A minibinder against a deazaflavin-dependent oxidoreductase

The target was a deazaflavin-dependent oxidoreductase of the nitroreductase family, from Microbacteriaceae, possibly represented by a single domain.

Target sequence: MPPIERMLADVTGGRMQISSVFVPSLILTTRGAKSGLARDTVLMYTADGYGRAIVAGTNWAAPSHPAWTYNLLAHPEAEITVRGRRYVVRASVIDGDARDRVWRHLESQWPEYRAYERDSGRTARLFLLTLVRKLHG

The starting binder was a helical protein of 88 residues.

Starting sequence: QNIFDKGDLTQKEIVKILRENEPEVIEIYKELVERIDEEMYESLSDESKKKFDALKKLLAGKDYGKSFFRLVPNMNLFILQVMVEQRR

Here is the predicted structure of the unmutated complex.
């Protein structure tokens, strides 16, 4: 068990109800745009219908785009892990007129989500991840 | 069947639970941050160190009502990212 997970269990003192409530998240595995090496990033996602989810490159309101967004632009097929199961997805960019509608959807699920974009001073990159196939093993 | 369904809880239900338990959530987060000692901090990736430093600043503030819904996803994603790093 990872040390941080053991620490969380100790801090919560068996208050599993709160300690087990995490935002919907996935591990995104991208191919490095320059290196070609696998890079894992944990992201919050918002469901957008069957086999579809939206991820936002808000990077904790940092002023630079997160690396995984550059990686997805260069290599739009990627792997995700959701609740311990691995999948191949394809990323497509959400741009233009669709951005405002997508932000309203994101904020309907998580309040003040677009504040990260405003605070970053940049336009956050938005991607639709579409399920391609499940991976075994 | 949809791999992106939350399963047990919707995001709205998660938000409700978090709002209803805000003082306890904040206390758990403060205690967790305090338990990360120098040895563990040094073991973090540079990116995770930056996230940890930012979380400490957020937790030092006094008005969590304005920042609570930024603090929760930031802390959640930090914990999960560190778990990924520690499993390598």
């Amino acid at each position: 068990m990872p040390p941080i997970e053991r620490m969380l269990a100790d801090v919560t003192g068996g208050r599993m109800q709160i300690s087990s409530v995490f935002v919907p998240s996935l591990i995104l595995t991208t191919r490095g745009a320059k290196s070609g090496l696998a890079r894992d990033t944990v992201l919050m996602y918002t469901a957008d219908g069957y086999g579809r989810a939206i991820v936002a490159g808000t990077n904790w309101a940092a002023p630079s785009h997160p690396a995984w967004t550059y990686n997805l632009l260069a290599h739009p097929e990627a792997e995700i892990t959701v609740r311990g199961r691995r999948y191949v997805v394809r990323a497509s960019v959400i741009d233009g007129d669709a951005r405002d509608r997508v932000w309203r959807h994101l904020e309907s699920q998580w309040p003040e989500y677009r504040a990260y974009e405003r605070d970053s001073g940049r336009t956050a990159r938005l991607f639709l991840l579409t399920l391609v196939r499940k991976l075994h093993g | 069947q949809n791999i992106f369904d939350k399963g047990d809880l919707t995001q709205k239900e998660i938000v409700k639970i978090l709002r209803e338990n805000e003082p306890e959530v904040i206390e758990i987060y403060k205690e967790l941050v305090e338990r990360i000692d120098e040895e563990m901090y040094e073991s973090l990736s540079d990116e995770s160190k930056k996230k940890f430093d930012a979380l400490k600043k957020l937790l030092a503030g006094k008005d969590y009502g304005k920042s609570f819904f930024r603090l929760v996803p930031n802390m959640n994603l930090f914990i999960l990212q560190v778990m990924v790093e520690q499993r390598r």

The site included the target's N-terminal helix (I4, M7, L8, V11), the stretch around F22 and V23, a strand carrying V42 to M44, and the aromatic residues W60, W110 and Y116. All structures and effects were computed by modelling and comparing complexes; none was measured. Each replacement was made in the binder, on the best design so far, called the current lead.

1. N76→Y was predicted to make the binder neither tighter nor looser than the current lead. In helix 4, N76 had packed against target F22 and V23 and hydrogen-bonded to the V23 backbone. Tyrosine gave up that bond and lay against target I18 and V23, where its larger surface may have compensated. The lead was unchanged.

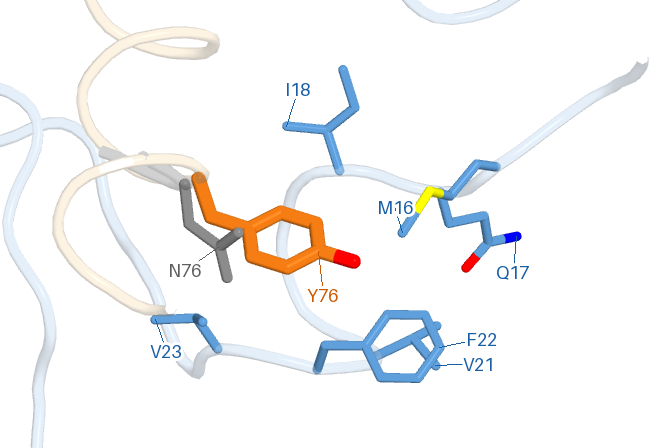
N76→Y near target I18, F22 and V23, with the old side chain gray, the new one orange and target residues blue. Here and below, any dashes link polar atoms that lie close in one sampled model; only those that persist from model to model count as bonds in the text.

2. The N76→G mutant was predicted to bind less tightly than the current lead and was dropped. Glycine made no persistent target contact, and binder N74 lost its hydrogen bond to target Y116. Removing the side chain probably sacrificed packing with nothing to replace it; glycine also tends to destabilize helices.

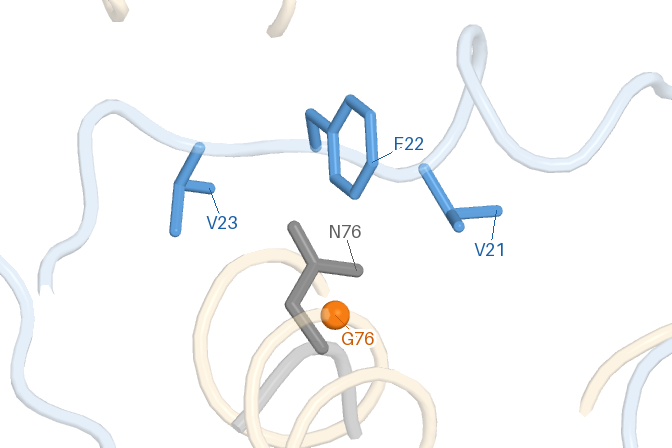
N76→G beside target V21, F22 and V23.

3. Following L32→Y, the modelled complex was less stable. Leucine in helix 1 had rested on target M7 and L8, whereas tyrosine found no lasting partner, and binder I28 and E31 lost touch with target V11. The ring was probably too bulky for these closely paired helices, and leucine stayed.

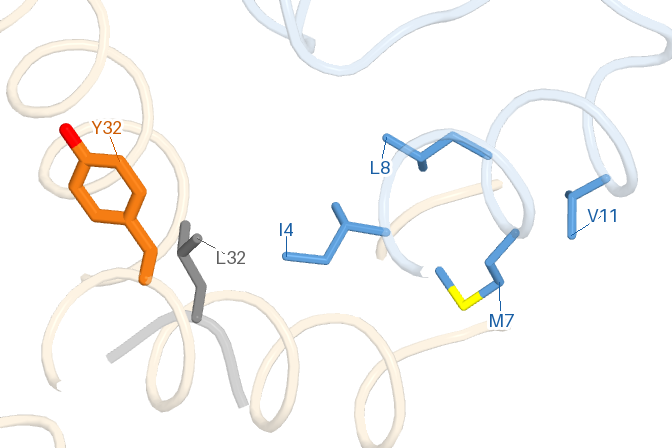
L32→Y facing target I4, M7, L8 and V11.

4. Introducing N76→F lowered the predicted affinity, so asparagine was kept. Phenylalanine packed against target S19, S20 and V23 without the original hydrogen bond. Since the tolerated tyrosine had also lost that bond, its absence could not be the whole explanation. The two rings settled differently, but the contacts did not show why one fared worse.

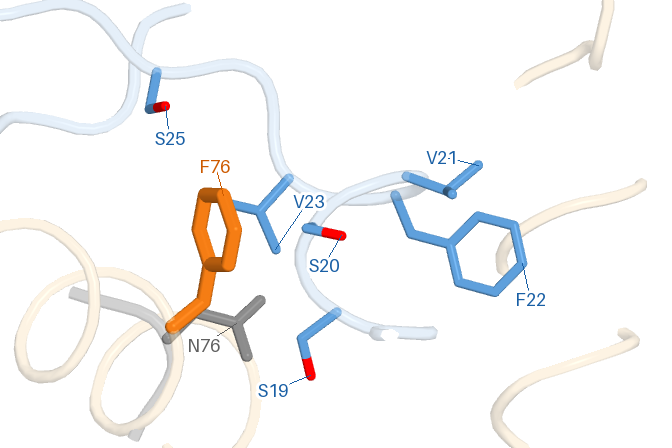
N76→F near target S19, S20, F22 and V23.

5. R70→K likely left binding as tight as in the current lead, which stood. Lysine in helix 4 preserved arginine's packing against target Y116 and its salt bridge to target D119, as suits another long, positive side chain. The backbone hydrogen bond to Y116 disappeared at no evident cost.

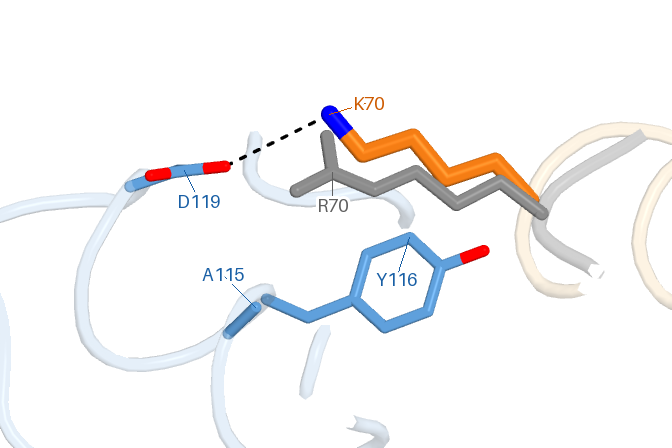
R70→K beside target A115, Y116 and D119.

6. The R35→W mutant was expected to bind less tightly and was set aside. Arginine in helix 1 had lain along target M7 and V11. Tryptophan turned to target P3 and I4 instead, and binder M40 also lost M7, suggesting that the large ring disturbed the fit around this methionine.

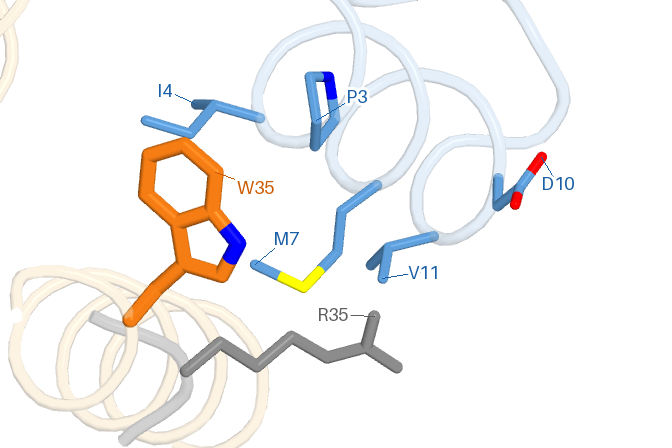
R35→W near target P3, I4, M7 and V11.

7. After F78→V, the complex was predicted to be less stable. Phenylalanine in helix 4 had only grazed target W60, while valine packed against it. However, binder N76 lost its hydrogen bond to the target V23 backbone, and binder Q86 lost target P3. Phenylalanine, which was retained, may have supported the binder's own fold and so positioned the helix.

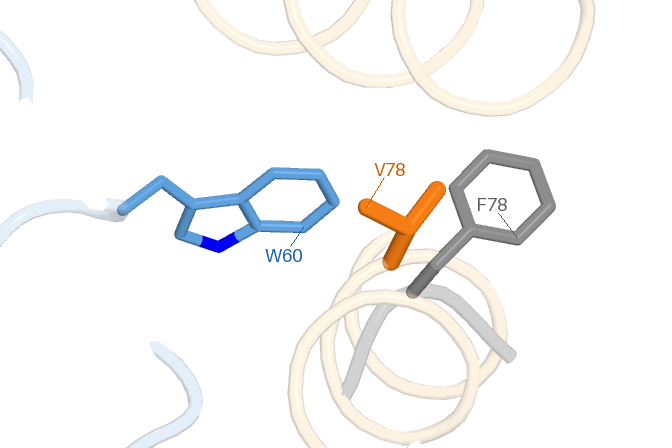
F78→V next to target W60.

8. Introducing K6→F sharply lowered the predicted affinity, and the mutant was discarded. Lysine in the N-terminal loop had touched target P24. With phenylalanine the binder could not be placed reliably, so the cause remained uncertain; the loop may not have accommodated a rigid, uncharged ring.

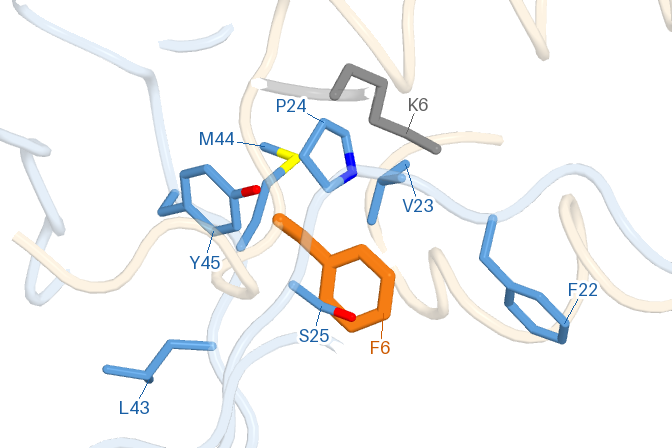
K6→F laid onto the earlier design's pose, near target V23, P24, S25 and Y45.

9. R35→N was predicted to leave the binder about as tight as the current lead, which was kept. Asparagine no longer reached target V11 but still touched M7. Read alongside the tryptophan mutant, this suggested that a fit against M7 mattered more than positive charge.

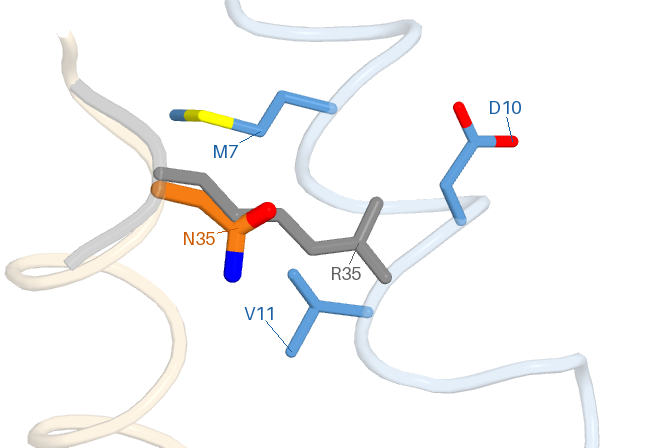
R35→N facing target M7, D10 and V11.

10. The R70→W mutant bound about as tightly as the current lead in the prediction and was not adopted. Tryptophan kept both the packing and the backbone hydrogen bond with target Y116, but could not pair with target D119. New salt bridges, from binder E31 to target R15 and binder R35 to target D10, may have offset this. Packing on Y116 was common to arginine, lysine and tryptophan.

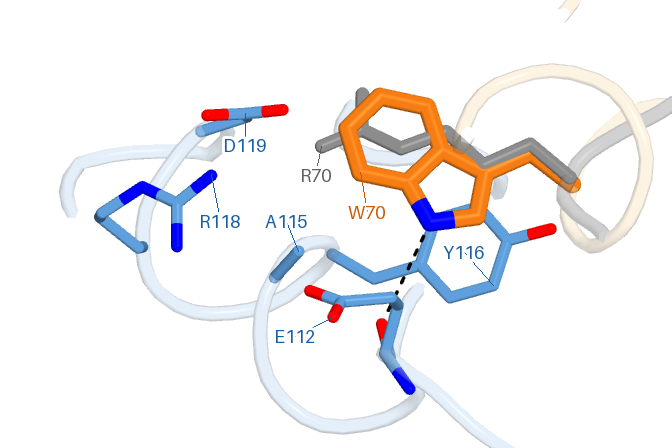
R70→W near target E112, Y116 and D119.

11. Following V72→D, the computed complex was far less stable, and valine was retained. This helix 4 residue had packed against target W110, while the mutant yielded no trustworthy arrangement. A plausible cause was the cost of burying a carboxylate against a nonpolar ring.

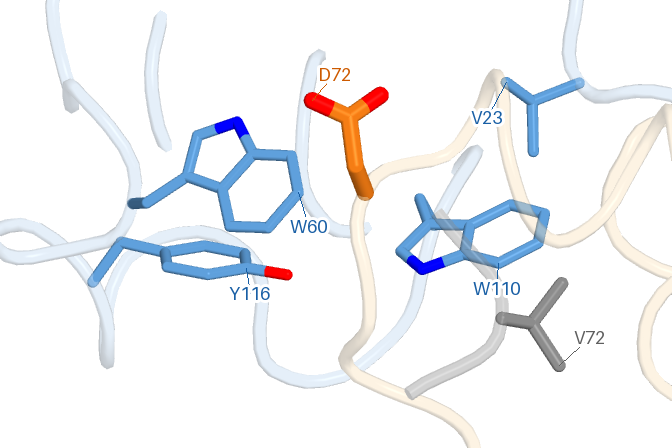
V72→D laid onto the earlier design's pose, near target V23, W60, W110 and Y116.

12. Introducing K16→E left the predicted affinity about the same, and the lead stood. Neither residue made lasting target contact from helix 1, which probably explained why charge reversal was tolerated. The salt bridge from binder R88 to target D40 vanished without apparent penalty.

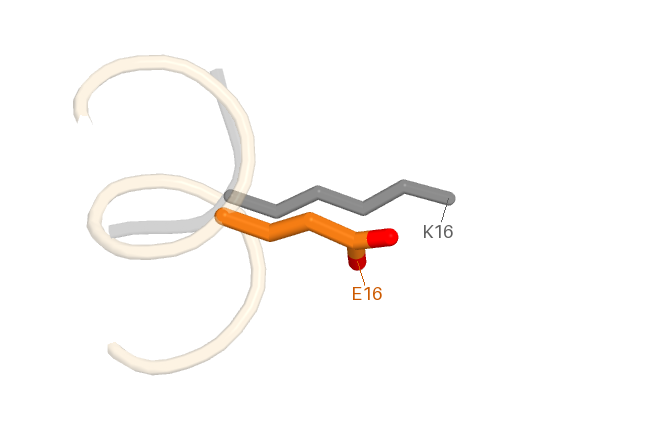
K16→E, with no target residue close enough to be drawn.

13. L55→F likely made the binder looser than the current lead and was dropped. Leucine in helix 3 had packed against target W60, but phenylalanine did not. Binder N76 also lost its bond to the target V23 backbone, and binder L77 lost target V42, suggesting that the added bulk shifted neighbouring helix 4.

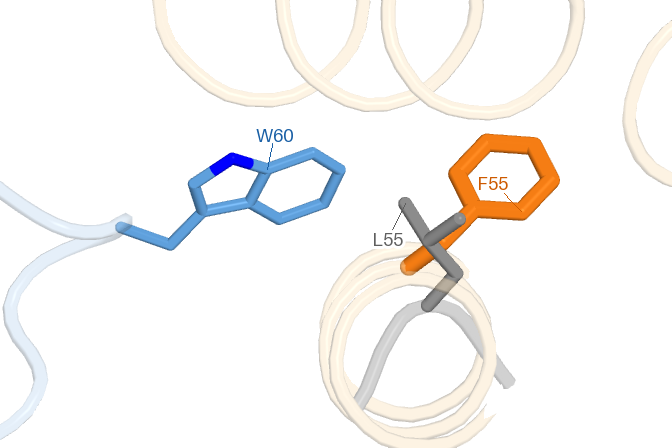
L55→F next to target W60.

14. The L80→Q mutant was predicted to bind more tightly and became the current lead. Leucine in helix 4 had packed against target F22 and V42. Glutamine gave up F22, kept V42 and hydrogen-bonded to target S25. The position apparently suited a side chain whose nonpolar stem could pack while its amide met the serine.

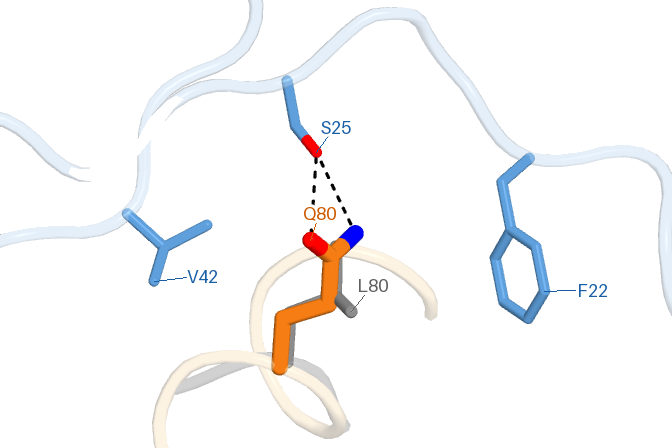
L80→Q among target F22, S25 and V42.

15. With E22→Q, the modelled complex was about as stable as that of the current lead, now carrying Q80. Neither residue at this helix 1 position engaged the target consistently, so removing the charge presumably mattered little. Glutamate stayed.

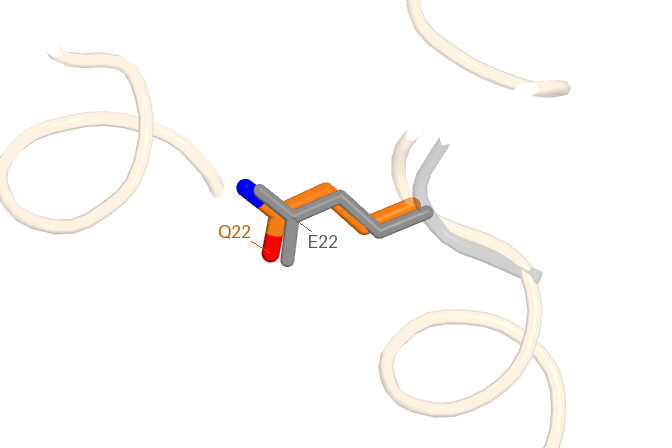
E22→Q, with no target residue near enough to be shown.

16. Introducing K51→H raised the predicted affinity, and this mutant became the current lead. Lysine in helix 3 had only packed against target W60; histidine packed and also hydrogen-bonded to it. A compact, polar ring probably complemented the indole better. Distant changes may also have contributed: binder L9 gained target F22, and binder Q11 exchanged target P24 and Q109 for P111 and the E107 backbone.

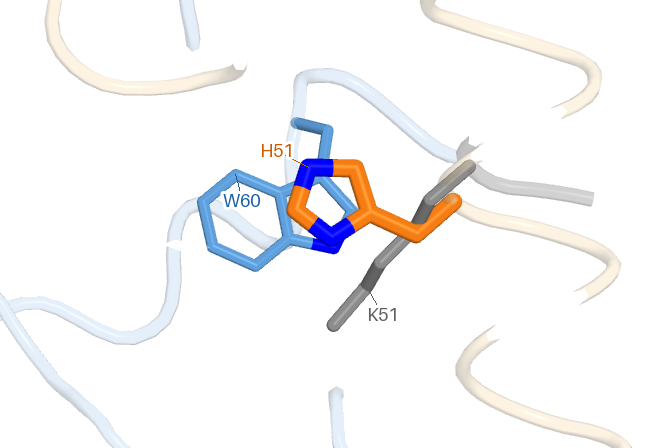
K51→H next to target W60.

17. V84→L was predicted to make the binder looser than the current lead and was not kept. Leucine in helix 4 preserved valine's contact with target I27 and added target D40. Yet binder I17 lost target I18, binder L18 lost target F22, and the salt bridge from binder R35 to target D10 broke. The longer side chain may have nudged the whole binder out of position.

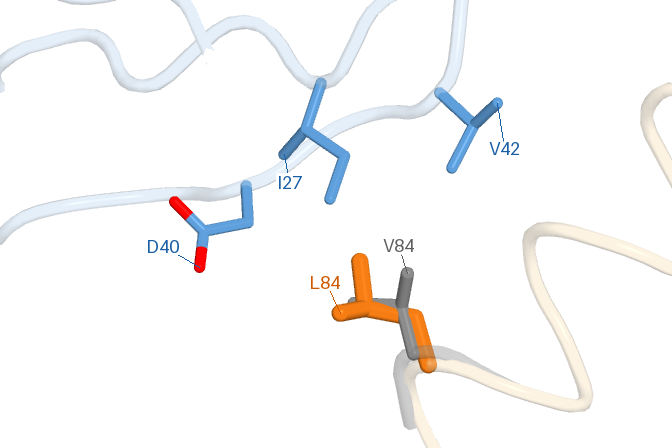
V84→L near target I27, D40 and V42.

The best design carried L80→Q and K51→H. Its predicted binding was far better than that of the starting binder, and its interface was modelled with confidence.

Final sequence: QNIFDKGDLTQKEIVKILRENEPEVIEIYKELVERIDEEMYESLSDESKKHFDALKKLLAGKDYGKSFFRLVPNMNLFIQQVMVEQRR

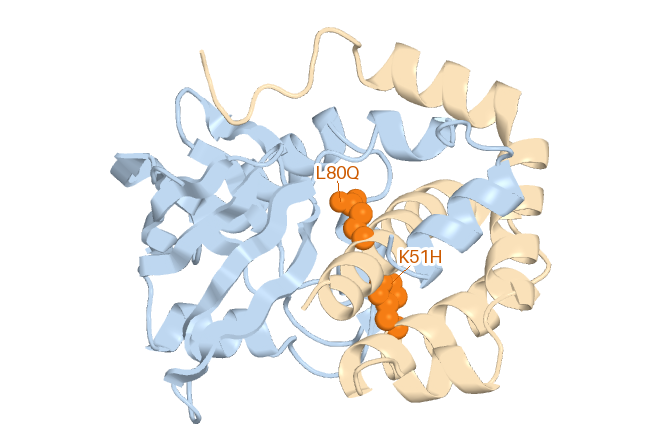
The final complex, with the target pale blue, the binder pale orange and the side chains that differ from the start as orange spheres.

The predictions favored an interface centred on binder helix 4, with nonpolar V72 against target W110, amide-bearing Q80 bridging target V42 and S25, and compact V84 on target I27. They also favored H51 at target W60, aliphatic L32 against target M7 and L8, and retention of binder K6, L55 and F78. Binder N76, which finally hydrogen-bonded to target Q17, S19 and the S20 backbone, could be exchanged for tyrosine in the starting design, but glycine and phenylalanine fared worse. Binder F4 against target Y45 and I80, and binder L77 against target V42 to M44, made extensive contacts but went untested.

Binder position 70 accepted varied side chains that packed on target Y116, position 35 accepted those that kept target M7, and positions 16 and 22 tolerated changes of charge. The models argued most strongly against aspartate at binder position 72 and phenylalanine at 6, and also against aromatic bulk at 32, 35 and 55 or a longer side chain at 84. Overall, they favored preserving snug nonpolar packing and adding hydrogen bonds where the target offered a partner.